Designing a minibinder against the co-chaperone DjlA N-terminal domain-containing protein from Cyanophyceae

Target sequence: MSDIQQVVPASEFMKKNLGISSAPLEAYLNYGYALLAIAGADGEVSEAEFNWLLNHQRIVGAPEEAIEKYKTFEYKNADLEDLLSKITVDVSNWSKSRTLLYHAIQMARADDSYSLEEQQAVKKAAKLLKVEDDIALALNKLVDAEEALTALRKSLLRTEILA

Starting binder: NSFRYFFETEEQFQSFAKLLLPLVEIALILIRRSGDNSGESRRKLSELDDIKTEVKAASQSEFNGDSAASLMSLFDRFLAVLQ

Predicted complex (target, then binder):
């Protein structure tokens, strides 16, 4: 990693969905680290969750150098507050904690099931990120709606496969 | 008349109900957080609570012309509240 302060242009996904146009390489790196730390707080990050993380971080524009670093990160020893301090973007009205919680919820659902253990993990993630209970509930409902929209689209297009 | 149904399949009906319900719930959360205690805000919250209860009931009912029409009517009511 040659220059973690180098500004990296945001993907079209980030621009459209979060209004973020760019971020330092350090922010991309530490965002992925934070997701690993959150997902691994109660145990091991599953293969499905890890694959979700790699794919998601590529979609948002993380360089391959950062992707390789996630594979060896020791997330159980991570200092989440320190990681959060290194996540900066080009806008001032963005909540990194709420965005991390939203993506942690999606990550927890990566194996296409939503179990009591996964629900408890989301509740713990909200506590770790200091996200208010009603916002955490709203984000969980947002993910519910997104999954239902996907199912509706599939039923209208009659596809058996998601990308 | 077969063209009176808004959904071709039970799967479309159930997926739409599963989409609508959490959206109504999010709207309730956001309006409550706004701190707006106006009569308009209270009316919106009351209508959204009614819509939530009725969507849940519709999603648990048998898929037919009546339940499909009810669910679509609830969607229209929800959109009206958001305006």
């Amino acid at each position: 990693m040659s220059d973690i302060q180098q500004v990296v242009p945001a993907s079209e996904f980030m621009k459209k969905n979060l209004g973020i146009s760019s971020a330092p390489l350090e922010a991309y790196l530490n965002y992925g680290y934070a997701l690993l730390a959150i997902a691994g707080a109660d145990g091991e990050v599953s293969e499905a969750e890890f694959n979700w993380l790699l794919n998601h971080q590529r979609i948002v524009g993380a360089p391959e150098e950062a992707i390789e670093k996630y594979k060896t990160f020791e997330y159980k020893n991570a200092d989440l507050e320190d990681l959060l301090s290194k996540i900066t973007v080009d806008v001032s009205n963005w909540s990194k904690s709420r965005t991390l919680l939203y993506h942690a919820i999606q990550m927890a659902r990566a194996d296409d099931s939503y179990s009591l253990e996964e629900q408890q993990a989301v509740k713990k993630a909200a506590k770790l990120l200091k996200v208010e209970d009603d916002i955490a509930l709203a984000l969980n409902k947002l993910v519910d709606a997104e999954e239902a929209l996907t199912a509706l689209r599939k039923s209208l297009l009659r596809t058996e496969i998601l990308a | 008349n077969s063209f009176r149904y808004f959904f071709e399949t039970e799967e479309q009906f159930q997926s739409f109900a599963k989409l609508l319900l959490p959206l109504v719930e999010i709207a309730l959360i956001l309006i409550r957080r706004s701190g707006d205690n106006s009569g308009e805000s209270r009316r919106k919250l009351s209508e959204l609570d009614d819509i939530k209860t009725e969507v849940k009931a519709a999603s648990q009912s048998e898929f037919n012309g009546d339940s499909a029409a009810s669910l679509m009517s609830l969607f229209d009511r929800f959109l009206a509240v958001l305006q």

All structures and binding effects described here are computed predictions, not measurements.

1. The first design carries E11P and S15K, and the predicted consequence for binding is a loss. In the starting binder's first helix, E11 grazes target S155 and S15 rests against target A151 and L152. The mutant cannot be placed reliably on the target. Proline may disturb the helix, or lysine may suit that nonpolar patch poorly.

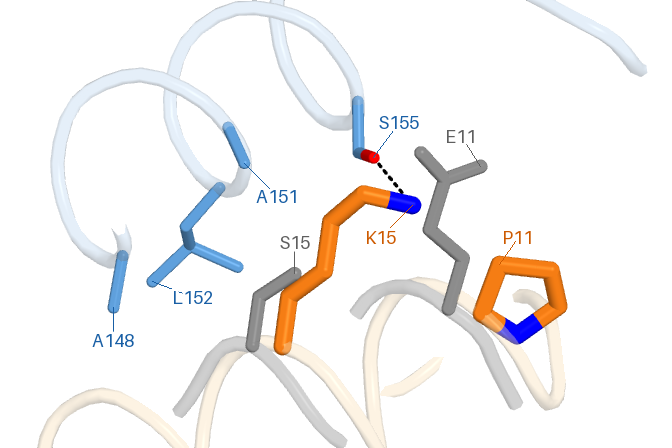
S15K and E11P near target A148, A151, L152 and S155, with old side chains gray, new ones orange and target residues blue. Each close-up shows one of several predicted models, with close polar atoms joined by dashes; a bond that most other predictions lack is treated as absent in the text.

2. Compared with the starting binder, the design carrying E11D and P22E shows a predicted loss of affinity. Binder P22 normally lies against target K141, D144 and A145. The mutant's binding geometry is uncertain, but a glutamate here could be repelled by D144.

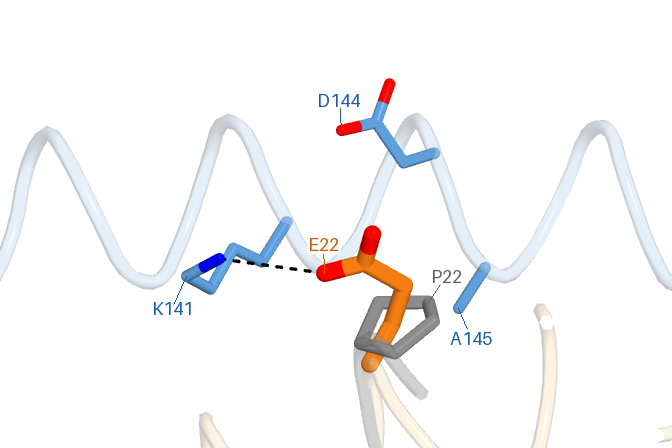
P22E beside target K141, D144 and A145.

3. Under E8R and R33V, computed affinity moves sharply downward, and no dependable complex emerges. Binder E8, in a loop, has no stable target contact to lose. Binder R33 forms salt bridges with target E132 and D134, and valine offers these acids no polar partner, which may explain the drop.

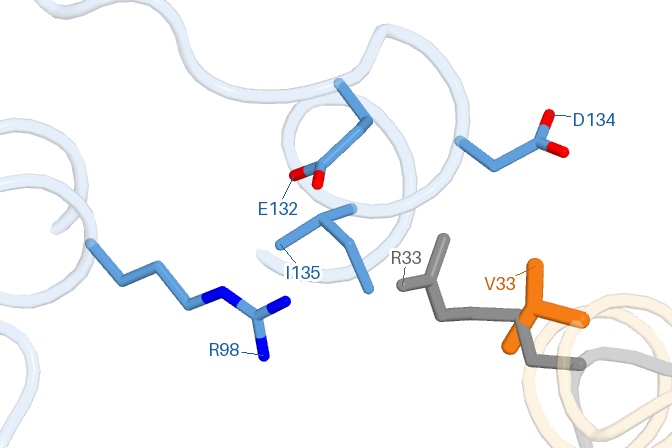
R33V beside target R98, E132, D134 and I135.

4. With E8R and E11R in place, the design roughly matches the starting binder in predicted affinity. Neither arginine steadily engages the target, and only a marginal touch on target S155 disappears. This tolerance points to R33V as the likely problem in design 3. The starting binder remains the best design so far.

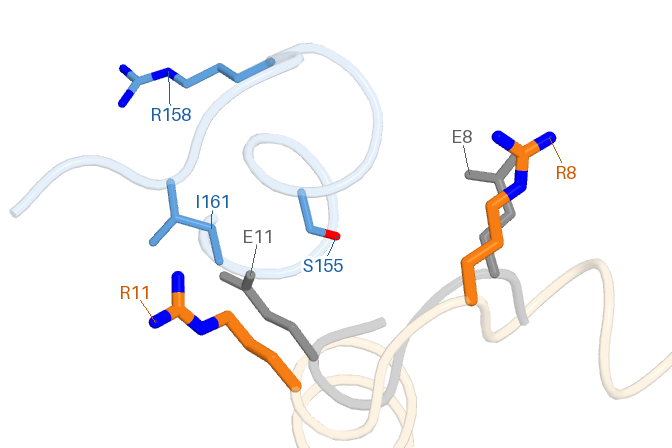
E11R and E8R with target S155, R158 and I161.

5. For Q12Y and I29E, the predicted outcome is a large loss of affinity. Beforehand, binder Q12 touches target L156, and binder I29 nestles among target D134, L137 and A138. The new contacts are uncertain, but glutamate would put a negative charge on a partly hydrophobic surface beside an aspartate.

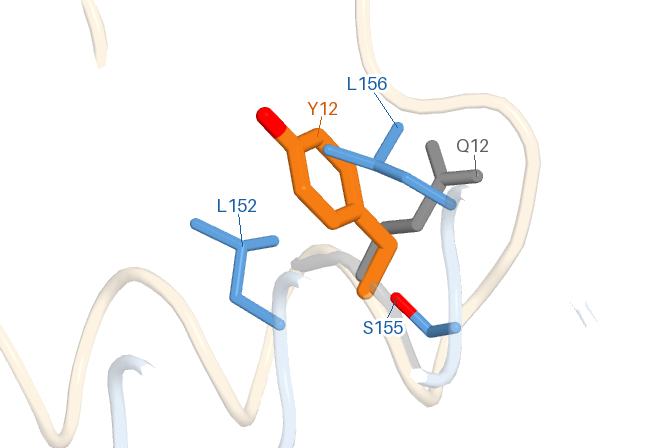
Q12Y laid onto the earlier design's pose, near target L152, S155 and L156.

6. E8Q and I29Y bring a large loss in modelled binding, leaving no convincing docked arrangement. Since binder position 8 has already accepted arginine, suspicion falls on the tyrosine, whose ring may be too bulky for the space beside target L137 and A138.

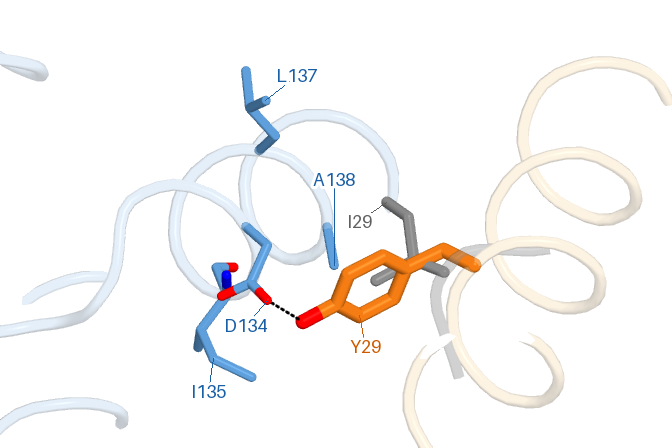
I29Y among target D134, I135, L137 and A138.

7. Relative to the starting binder, the design carrying R33H and F78Y shows a predicted gain in affinity. Binder H33 gives up the arginine's salt bridges but hydrogen-bonds to target D134 and still lies against D134 and I135. Being mostly neutral, it may also relieve repulsion from target R98. Position 78, in the binder's third helix, makes no lasting target contact before or after, although its contribution cannot be separated out. Both mutations are carried forward.

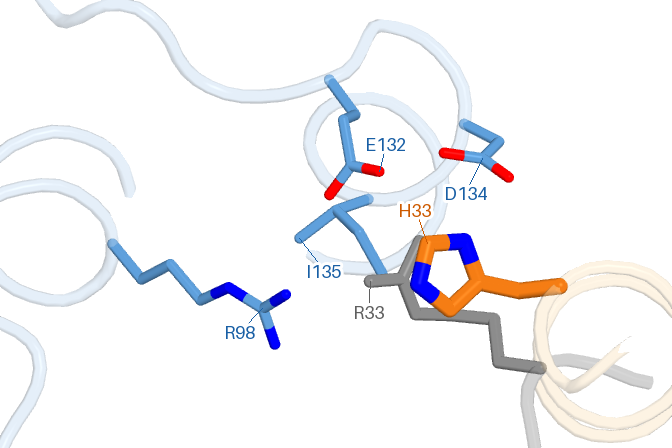
R33H beside target R98, E132, D134 and I135.

8. Under K18F and E25W, expected affinity falls far below that of design 7. Binder position 18 only brushes target A148 with either side chain. Binder W25 leans on target L137 and K141 but lacks the glutamate's salt bridge to K141, suggesting that extra nonpolar contact does not replace the charge pair.

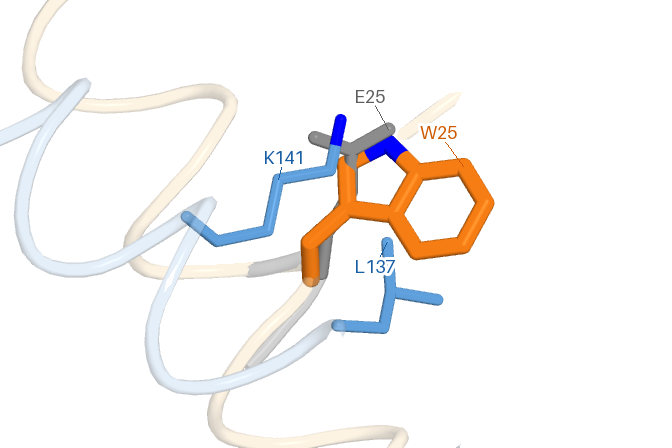
E25W beside target L137 and K141.

9. With P22R and H33K in place, the binder is predicted to underperform design 7 by a wide margin, and its position is poorly defined. Both mutations add positive charge where the target already has it, so repulsion is plausible: binder position 22 neighbors target K141, and position 33 lies near target R98.

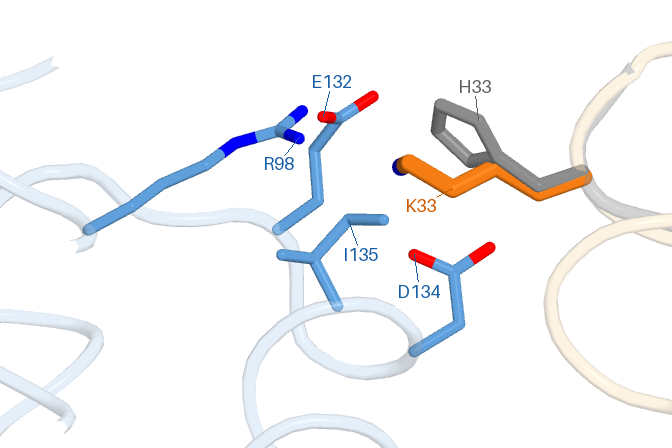
H33K laid onto the earlier design's pose, near target R98, E132, D134 and I135.

10. For S15M and P22W, the prediction is a large loss of affinity. No trustworthy complex shows why. Tryptophan may crowd target K141, D144 and A145, where the compact proline fits, though methionine near target A151 and L152 could also contribute.

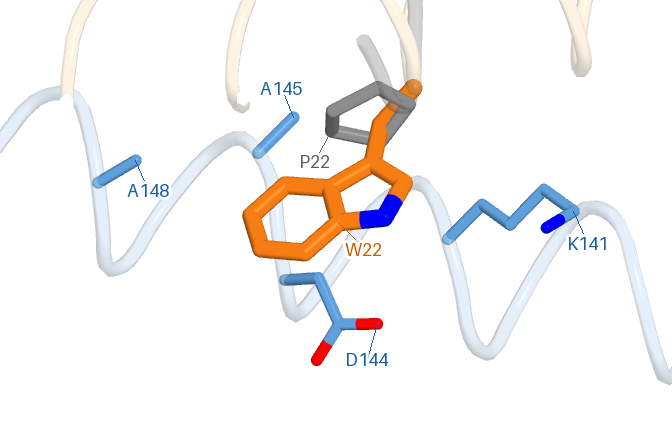
P22W beside target K141, D144, A145 and A148.

11. The next design combines S15Y and L19Y, and the predicted consequence is a gain in binding over design 7. Binder Y15 keeps contact with target A151 and L152 and extends to S155, while binder Y19, like the leucine, covers target A145 and L149. Elsewhere, binder Q12 gains a hydrogen bond to target S155 as E11 loses touch with it, and binder F16 and I29 reach target L152 and K141, respectively. The rings may together fill out the interface along this alanine- and leucine-rich helix. Both are kept in the new best design so far.

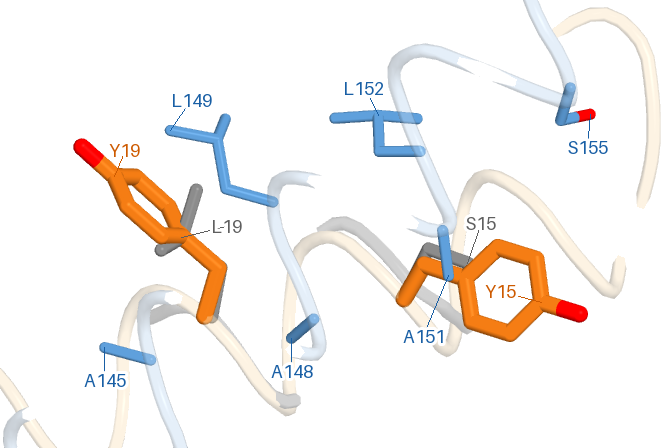
S15Y and L19Y along target A145, A148, L149, A151, L152 and S155.

12. Compared with design 11, the binder carrying P22N and A69S shows essentially no change in predicted affinity. Binder N22 retains target K141 and A145 but loses D144, and position 69 has no steady target partner. Binder K18 settles against target A148 while L23 leaves target A145, perhaps an even trade. Neither mutation is kept.

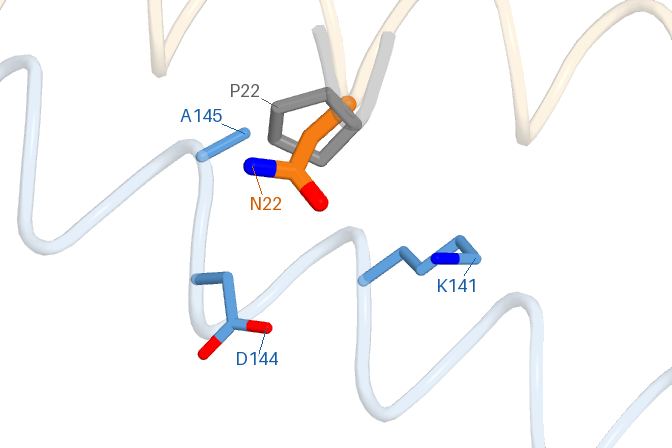
P22N beside target K141, D144 and A145.

13. Under Y19W and L30V, modelled affinity drops steeply. Binder W19 still meets target A145 and L149, but V30 loses the leucine's faint contact with target I135, and the binder shifts on the target. The larger ring may force this movement, although the shorter valine could share responsibility.

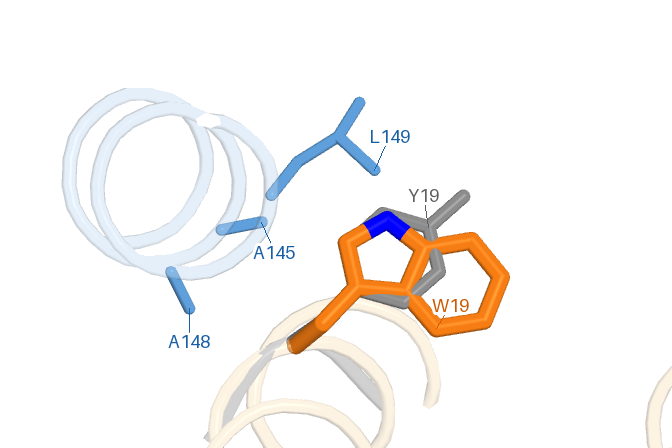
Y19W beside target A145, A148 and L149.

14. With Y19I and E25D in place, the binder underperforms design 11 in the predictions. Binder D25 preserves the salt bridge to target K141. Binder I19 touches target A148, L149 and L152 but abandons A145, and binder F16 loses target L152. This rearranged packing may account for the loss, though the shorter acid is not tested alone.

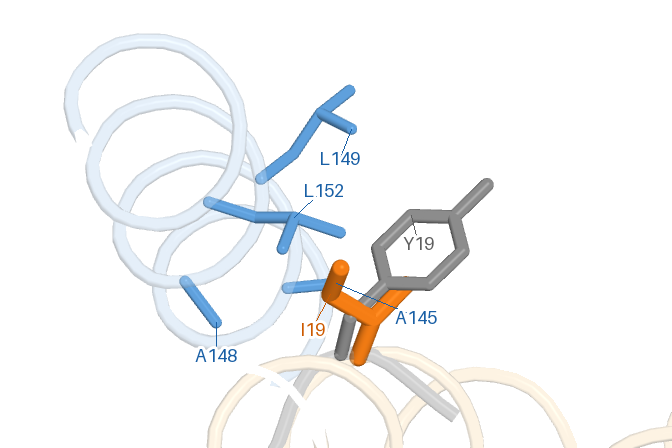
Y19I beside target A145, A148, L149 and L152.

15. For Q12L and I29F, the computed outcome is a large loss of affinity, without a reliable binding mode. Leucine cannot reproduce binder Q12's hydrogen bond to target S155, and phenylalanine, like tyrosine earlier, may be too large for the site around target L137 and A138.

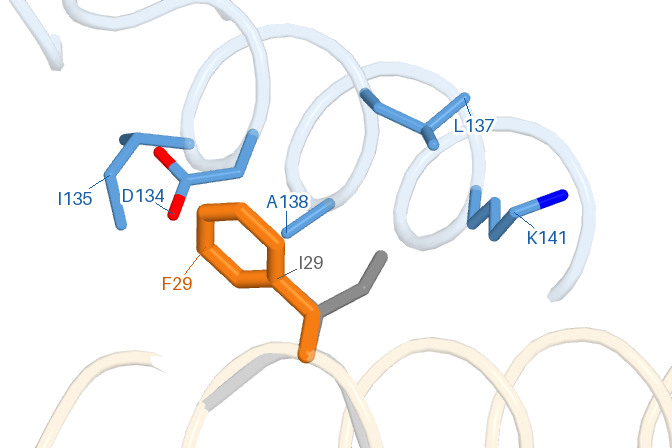
I29F laid onto the earlier design's pose, near target D134, L137, A138 and K141.

16. Y15L and P22S weaken predicted binding relative to design 11. Binder L15 holds target A151 and L152 but no longer reaches S155, and binder S22 retains only target A145. Binder L23 and I29 also lose target A145 and K141, respectively. Thinner packing along the helix is the likely cause.

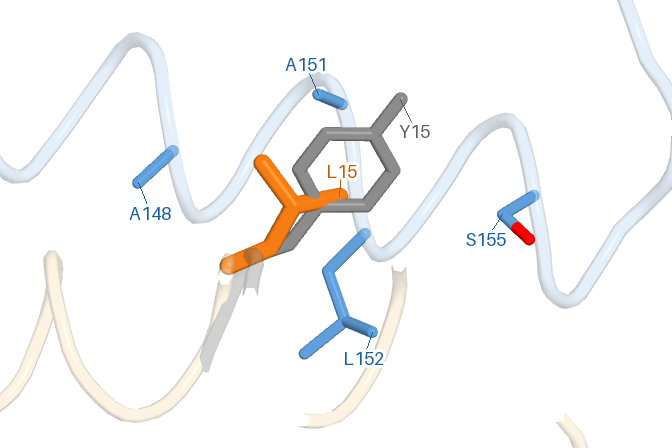
Y15L beside target A148, A151, L152 and S155.

17. Against the best design so far, the binder carrying E25Y and I26V shows a large predicted loss of affinity. Binder Y25 touches target K141 without a salt bridge, V26 falls short of target L142, and I29 slips off K141. Both the missing charge and the reduced hydrophobic reach could matter.

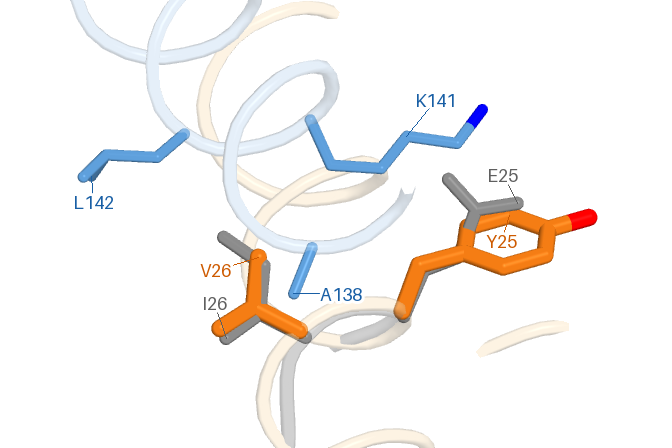
I26V and E25Y beside target A138, K141 and L142.

18. Under K18T and I29W, expected affinity moves far downward, and the complex cannot be modelled with confidence. Binder K18 only skims target D144, A145 and A148, whereas I29 sits against target D134, L137, A138 and K141. An oversized ring at position 29 is again the likelier explanation.

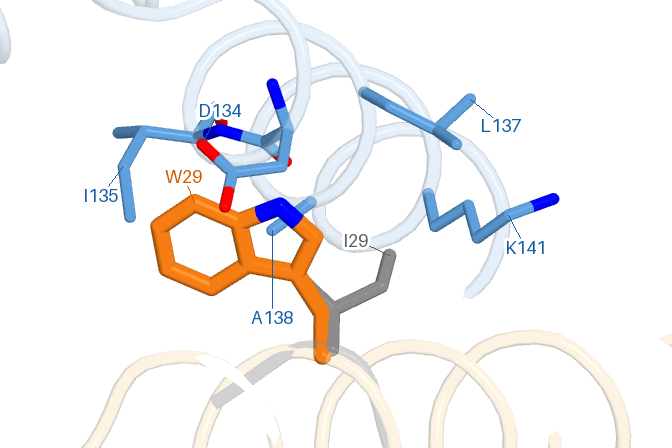
I29W laid onto the earlier design's pose, near target D134, L137, A138 and K141.

The best design overall is design 11, which carries S15Y, L19Y, R33H and F78Y. It is predicted to bind far better than the starting binder, through a confidently modelled interface.

Final binder: NSFRYFFETEEQFQYFAKYLLPLVEIALILIRHSGDNSGESRRKLSELDDIKTEVKAASQSEFNGDSAASLMSLFDRYLAVLQ

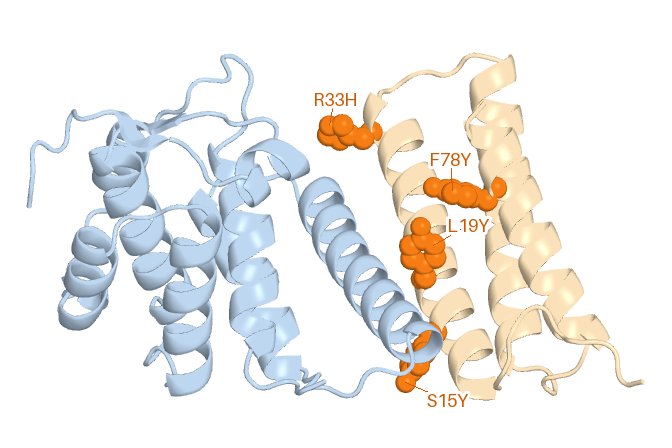
The whole final complex, with the target pale blue, the binder pale orange and side chains that differ from the start as orange spheres.

Against this target, the predictions favor an interface carried by the binder's first helix. At one end, Q12 hydrogen-bonds to target S155, and tyrosines at 15 and 19, introduced together, join F16 in covering target A145, L149, A151 and L152. In the middle, beside L23, they favor a compact residue at 22, proline or asparagine, and an acid at 25 to pair with target K141. Farther along, isoleucines at 26 and 29 cover target L137, A138 and L142, and histidine at 33 offers target D134 a mostly neutral hydrogen-bond partner.

Because the mutations come in pairs, the warnings are inferences. The predictions disfavor aromatic rings or glutamate at binder position 29, charged or bulky residues at 22, aromatic replacements for the acid at 25, tryptophan or isoleucine at 19, a shorter side chain at 26, and valine or lysine at 33.